User: The target is the regulatory protein RecX from Cyanobacteriota, possibly a single domain of it.

Target sequence: MTCSDYFYRLLARRDYSAYELSQKAKEKGFEPNEIAEALEELQSQDYQSDTRFVESMITSYQGKYGKAVIKRKCREKGISADVFEQIWESQTEGEETGELDALKAKVMRKYKIDNFQIRDPKIKAKIWSYLQYRGFNPSEILSQWQQEEDEAVE

Starting minibinder: DPDDPNDPYSPKSPENIRRRARILLEYMRRFYPDRPIDTERFRRFVRQYGARALQDDDLIRDFLQ

A model of the two together, with the target as the first chain:
């Protein structure tokens, strides 16, 4: 089995970054020159794409984690900050940040609130921290959820 | 949305399925050179099973038999 054959098997199942493929090939004992040639072959046919890998990561984790955490996960797979930022801007352009219904429901359940007019500052601080550690902007997200509530009443 | 086939970034989108199907067909022809693979039969297999055609080893084995 050549390194190229191994990469076809992996890429048929999902997208991978070039860095992750290289690490897997090294673990299999392939030589660096063979790895480089295999990557070039798969990239020339557009079968491997760091862009598609990042797009897949954003799609899979959007709604569960905010930009900062997704960016870190991509960096762990060898994606530079500049590449991530370009793709993030392109993929999220024109999308509302409010497609977070599952996150919203989870927060309401976890902190036992029926709406986001939160009077208890301790609960508000806990929600703020929860969102922040998941990589969201708490001010932006909470303002959006409050606006959605106001529009639904009208 | 990773489960919406109309989302162009979804792994279930038609473009993503078609590209990975081409990769799978290339893999099959390299690893099973003695088994001529009819392209239209393979395309029907992918249309029938969608993402499972690309991931389920039992389905792939049955296709190649």

Advisor: All structures and outcomes here are computed, and none has been checked by experiment.

User: What do I23Y and L54M do to the binder?

Advisor: Predicted affinity decreases. I23, in binder helix 1, rests against the target's Y8, L11, A12 and Y47. Tyrosine adds hydrogen bonds to target R52 and the backbone of D46 and Y47, but loses Y8, so the ring may fit poorly. Position 54, in helix 3, only grazes the target either way. The starting design stays.

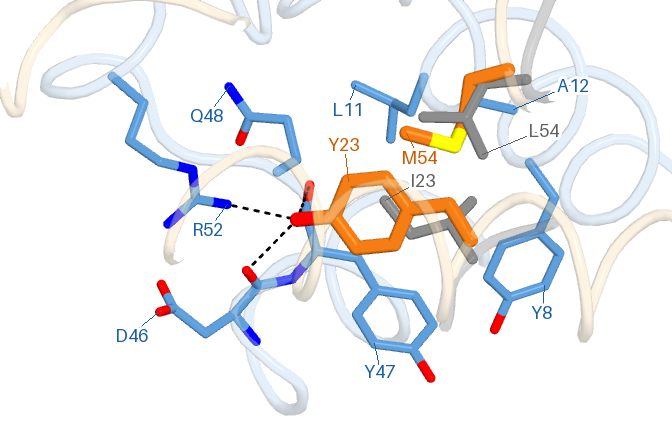
I23Y and L54M near target Y8, L11, A12, D46, Y47 and R52, with old side chains gray, new ones orange and target residues blue. These views use one predicted model apiece and draw its polar contacts as dashes; only those that persist from model to model count as bonds in the text.

User: What about I23L with R30A?

Advisor: This is a large predicted loss, with no reliable binding pose. Binder R30, in helix 1, forms salt bridges with target D5 and E41 and leans on Y8. Alanine has neither the charge nor the reach for that, though I23L may also contribute.

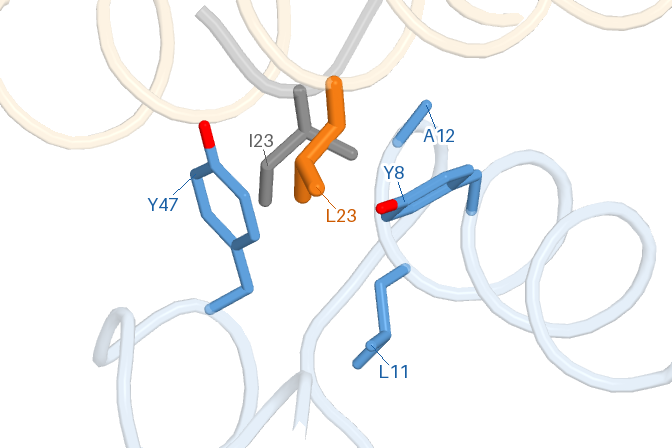
I23L beside target Y8, L11, A12 and Y47.

User: And R20H with I23W?

Advisor: The design is much less likely to bind, by the model, which cannot place it confidently. Binder R20, in helix 1, originally lies against target A12 and R14. Histidine shortens that side chain, while tryptophan may overcrowd the space I23 fills.

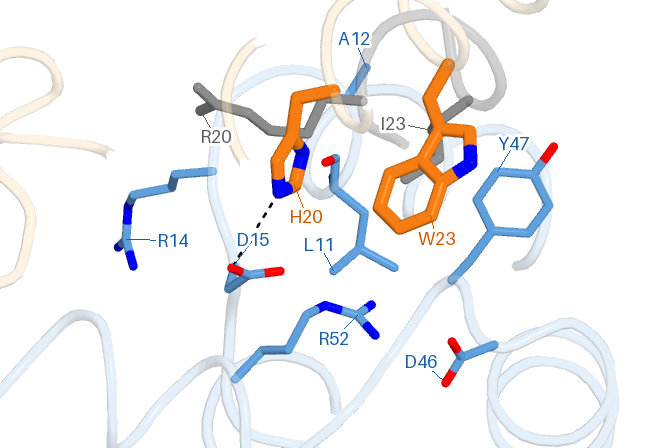
R20H and I23W near target L11, A12, R14, D15 and Y47.

User: Suppose I23L is paired with P2G.

Advisor: The pair is predicted to be harmful. Leucine keeps isoleucine's partners, but glycine in the binder's opening loop gives up proline's contact with target T59. The pose shifts, separating binder Y9 from target Q91 and binder Y27 from target Y8. Since I23L permits a pose here, R30A looks like the bigger problem in the earlier pairing.

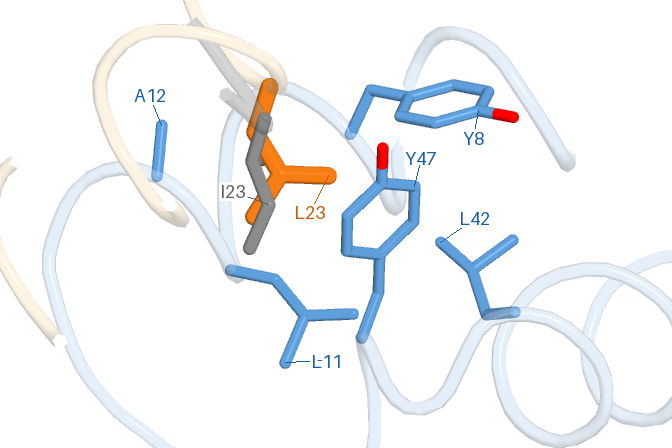
I23L among target Y8, L11, A12, L42 and Y47.

User: How do D7N and L24D fare?

Advisor: Predicted affinity falls sharply, and no dependable pose emerges. Binder loop residue D7 only brushes target T59, and L24 in helix 1 only brushes A12. Those contacts explain little, though replacing a hydrophobic helix residue with aspartate could destabilize the binder itself.

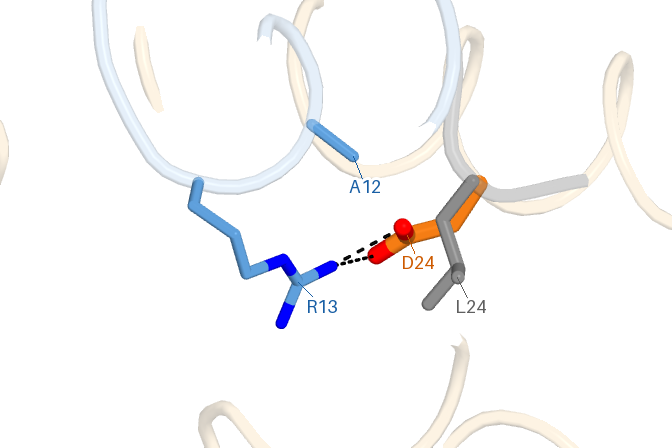
L24D next to target A12 and R13.

User: What happens with Y9K and R20E?

Advisor: They bring a predicted gain and are carried forward as the best design so far. Binder loop residue Y9 had touched target E55 and Q91, and binder R20 had touched A12 and R14, yet neither replacement holds a steady contact. Instead the pose shifts: binder R19 and R22 settle against target Y47, binder R30 hydrogen-bonds to target S4, and binder I23 leaves target Y8. The repositioning may explain the gain, but neither mutation can be credited alone.

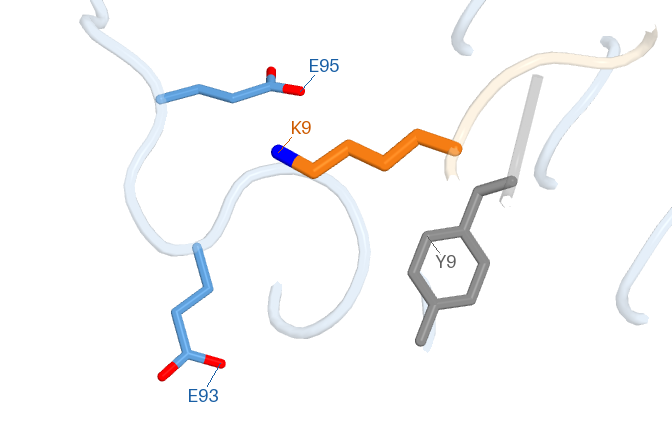
Y9K with target E93 and E95, the old binder overlaid on the new pose.

User: On that design, what do P2N and R30A do?

Advisor: They are predicted to be very harmful, leaving no trustworthy pose. Binder P2 has no stable target contact at this stage, whereas R30 engages target S4, D5, Y8 and E41. Removing the arginine is the likelier cause.

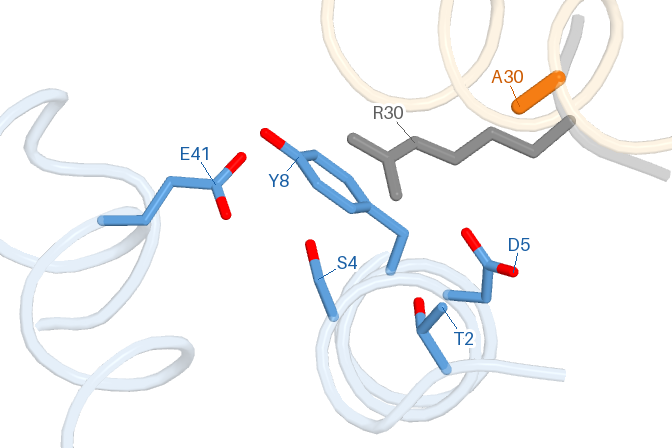
R30A near target S4, D5, Y8 and E41, overlaid on the earlier pose.

User: What about R30K together with R19W?

Advisor: Predicted affinity drops steeply, and the binder's placement becomes uncertain. Lysine keeps the charge at binder position 30 but lacks arginine's broad hydrogen-bonding head. Tryptophan puts a rigid ring where R19, in helix 1, lies along target Y47 and R52. Either could be responsible.

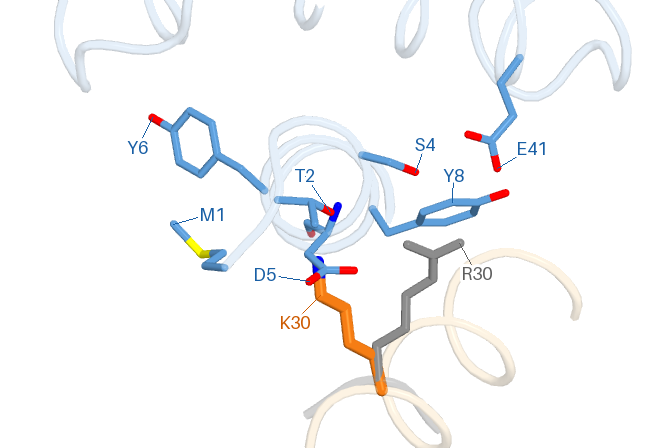
R30K near target S4, D5, Y8 and E41, overlaid on the earlier pose.

User: And D56M with D57N?

Advisor: The model makes this design less likely to bind. Binder D57, in helix 4, trades its salt bridge with target R13 for a neutral hydrogen bond, and loop position 56 loses its faint contact with R13. Removing negative charge beside that arginine probably weakens the attraction.

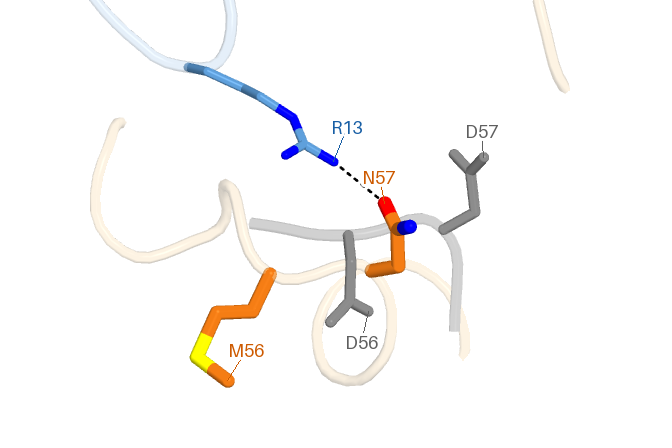
D56M and D57N beside target R13.

User: How about E20R and I23A?

Advisor: Predicted affinity increases, making this the best design so far. The restored binder R20 lies against target A12 and hydrogen-bonds to the backbone of A12 and R13. Binder A23 keeps target A12 and Y47 while releasing L11.

The pose shifts too. Binder R19 gains a salt bridge with target D15, and binder P2 and L24 reach target S60 and R9, respectively, although binder R30 loses its hydrogen bond to target S4 and binder F31 leaves target D5. The small alanine may let the helix seat better, but its effect cannot be separated from the arginine's.

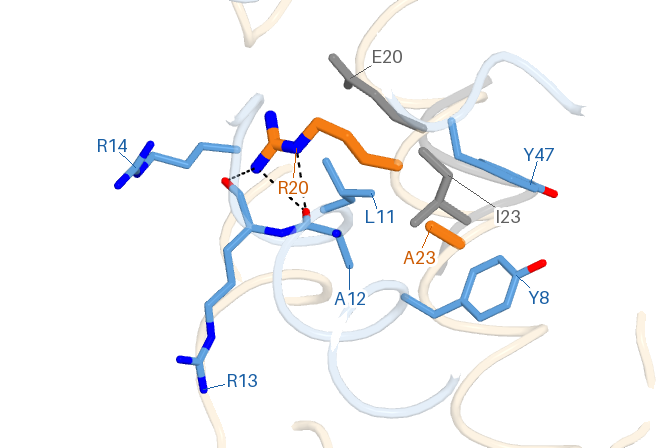
E20R and I23A near target Y8, L11, A12, R13, R14 and Y47.

User: What comes of E26A and L54A?

Advisor: The result is a predicted loss. Binder position 26, in helix 1, still touches target Y8, and position 54 keeps its backbone hydrogen bond to target R9 while adding contact with A12. Elsewhere, binder R20 swaps its bond to the target's A12 backbone for a salt bridge with D15, and binder P2 and L24 lose their new contacts. The smaller side chains may support the arrangement less well.

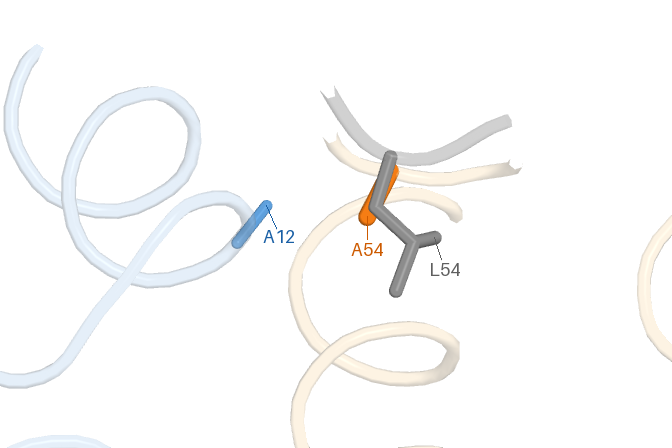
L54A beside target A12.

User: And E26I with Y27F?

Advisor: These are predicted to be helpful, and both enter the best design so far. Binder I26 spans target Y8 and Y47, where glutamate reached only Y8, and a branched hydrocarbon plausibly suits those aromatic rings. Binder F27, next along helix 1, keeps target D5 and R9 but leaves Y8. Binder R30 also leaves Y8 and regains its bond to target S4, while binder L54 and Q55 lose backbone hydrogen bonds. The gain belongs to the pair.

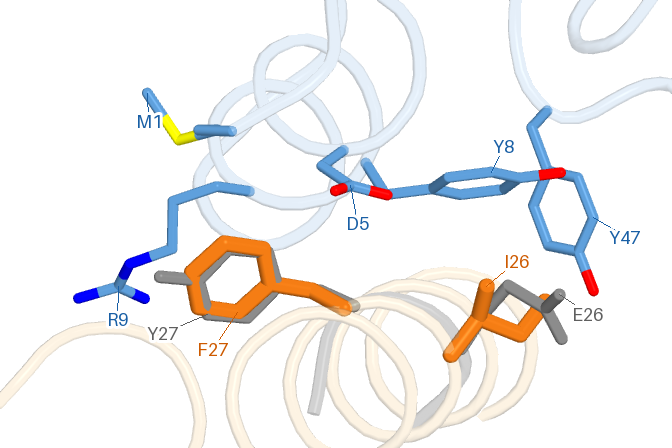
E26I and Y27F near target M1, D5, Y8, R9 and Y47.

User: What do A23L and F27N do?

Advisor: They cause a large predicted loss. Binder L23 adds contacts with target Y8 and L11, and N27 hydrogen-bonds to the target's D5 backbone while still touching R9. However, binder L24 loses target A12, and binder R30 loses its bond to target S4. Extra bulk at 23 may unseat the helix, and asparagine may be a poor substitute for a broad ring.

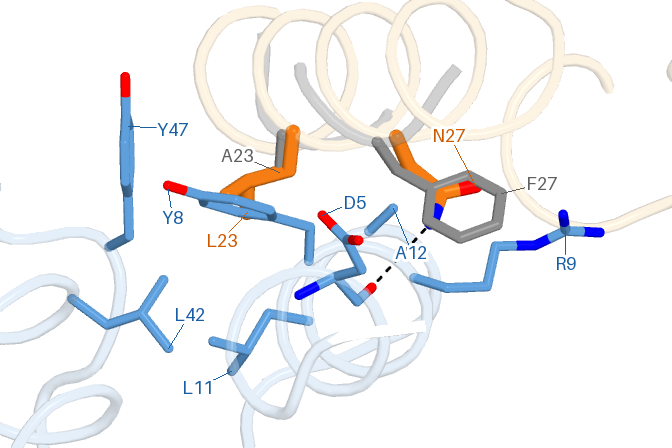
A23L and F27N among target D5, Y8, R9, L11, A12 and Y47.

User: How about I26A and L54V?

Advisor: Predicted affinity goes down. Binder A26 retains target Y8 but no longer reaches Y47, which supports a role for isoleucine's larger surface. Binder L24 again loses target A12, and binder R30 moves from target S4 and D5 toward Y8. Position 54 remains marginal to the interface.

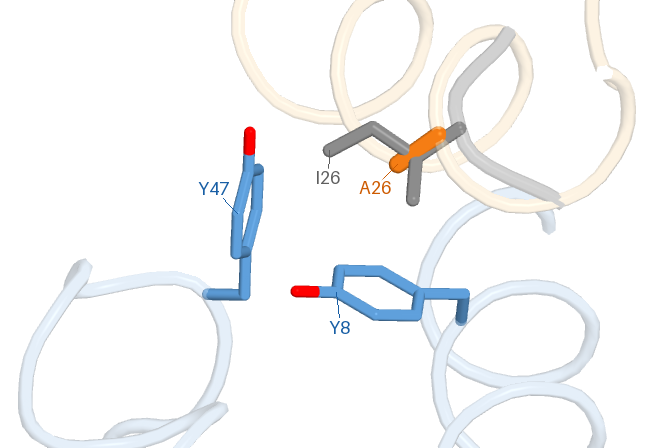
I26A with target Y8 and Y47.

User: What about L54I with I60L?

Advisor: Even these conservative mutations are predicted to be harmful. Binder position 54 and position 60, in helix 4, each lose only a glancing contact with target R9. That hardly explains the result, so packing within the binder may matter.

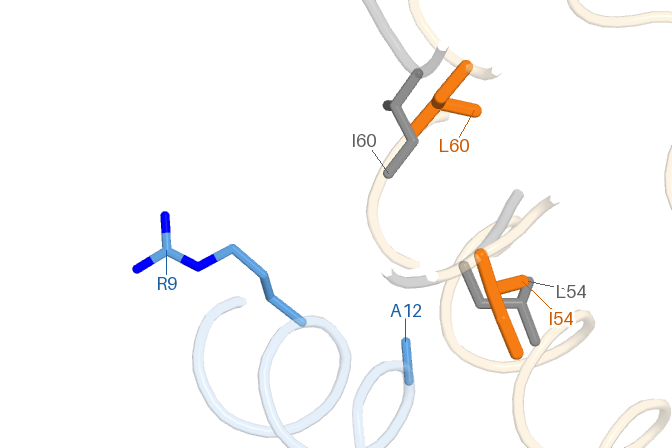
L54I and I60L near target R9 and A12.

User: And R19W with F27E?

Advisor: Binding becomes far less likely, by the model, and no convincing pose is found. Tryptophan cannot reproduce binder R19's salt bridge to target D15. Glutamate removes the binder's F27 ring and brings negative charge toward target D5. Both are plausible liabilities.

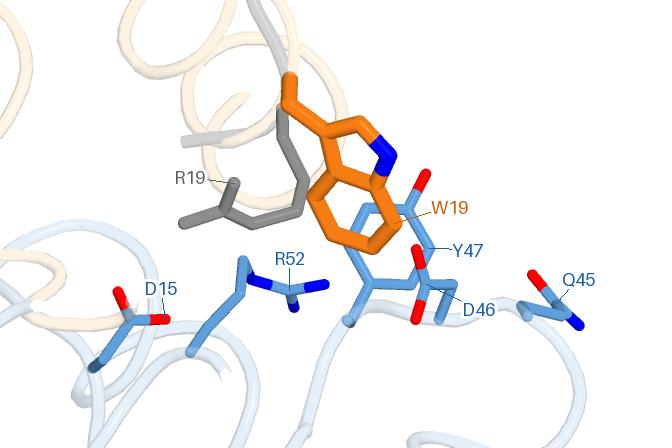
R19W near target D15, D46, Y47 and R52, overlaid on the earlier pose.

User: What is the effect of D1L and A23Q?

Advisor: Predicted affinity decreases greatly, with no settled pose. D1, at the binder's tip, only skims target T59, while A23 sits against target A12 and Y47. A longer, polar glutamine in that snug spot is the more likely culprit.

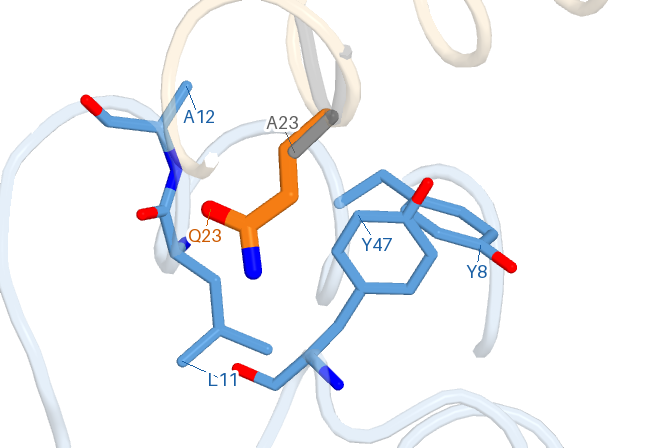
A23Q near target Y8, L11, A12 and Y47, overlaid on the earlier pose.

User: How do R19L and I60E fare?

Advisor: The predicted loss is large. Binder L19 still touches target Y47 and R52 and removes the like-charge pairing with R52, but forfeits the D15 salt bridge. Binder R20 shifts its backbone bonding from target A12 and R13 to L11. E60 makes no lasting target contact and may disturb the binder's core, so the blame could be shared.

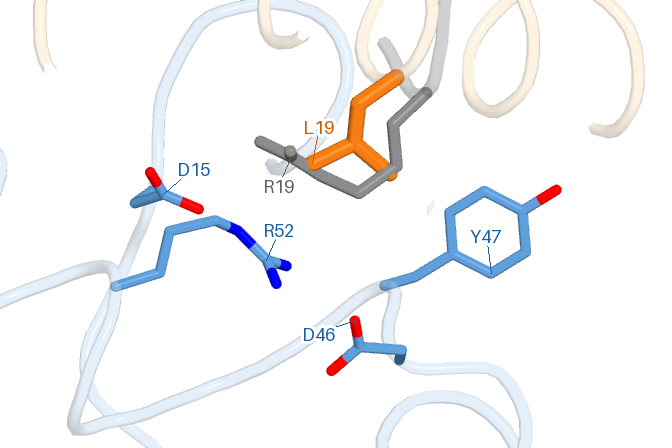
R19L beside target D15, D46, Y47 and R52.

User: And R22V with L54V?

Advisor: This pair is predicted to be strongly harmful. Binder position 22, in helix 1, still touches target Y47, and position 54 loses only a faint contact with target R9, so the contacts leave the drop unexplained. L54V accompanied a smaller loss earlier, which casts suspicion on R22V, perhaps because valine favors helices less than arginine does.

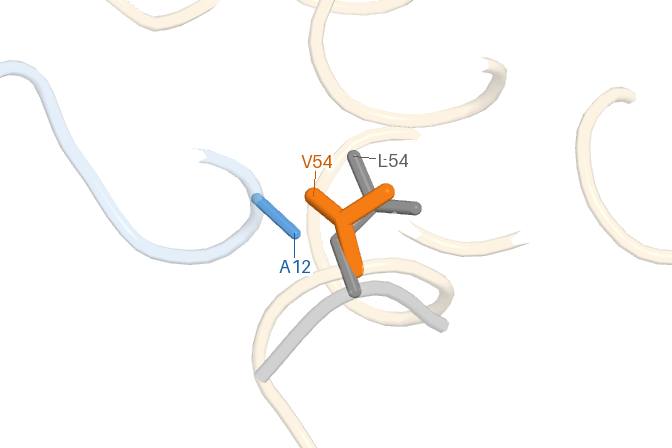
L54V next to target A12.

User: Which design is best overall?

Advisor: The one carrying Y9K, I23A, E26I and Y27F, with position 20 back to arginine. It has a confidently modelled interface and is far more likely to bind than the start, by the model.

Final sequence: DPDDPNDPKSPKSPENIRRRARALLIFMRRFYPDRPIDTERFRRFVRQYGARALQDDDLIRDFLQ

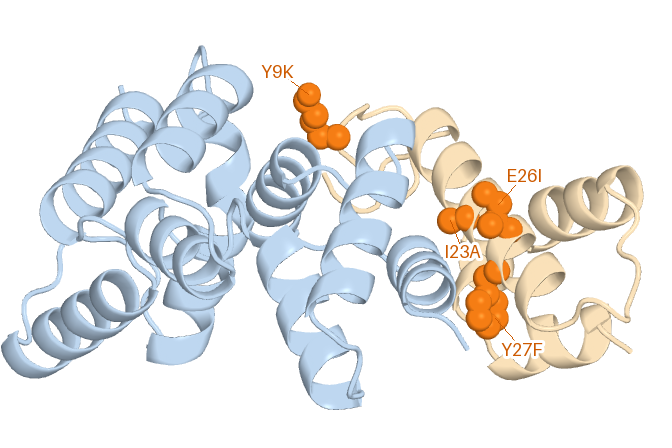
The final complex, with the target pale blue, the binder pale orange and side chains that differ from the start as orange spheres.

User: What does this target want from a binder?

Advisor: The predictions favor a helix laid across the target's Y8, A12 and Y47, with a small alanine at binder position 23, a hydrophobic isoleucine at 26 bridging the tyrosines, and an aromatic ring at 27 against target D5 and R9.

They also favor arginines around that center: binder R19 for target D15, R20 for the target's A12 and R13 backbone, R22 against target Y47, and R30 for target S4 and E41. Farther out, binder D57 pairs with target R9 and R13, and binder K9 ends up paired with target E55. Keeping binder L24, L54 and I60 is favored too, possibly for the fold's sake.

The predictions disfavor bulky or polar residues at binder position 23, asparagine or glutamate at 27, alanine at 26, replacing R19, R22 or R30, and neutralizing D56 and D57. Because the mutations come in pairs, each single-position preference is an inference.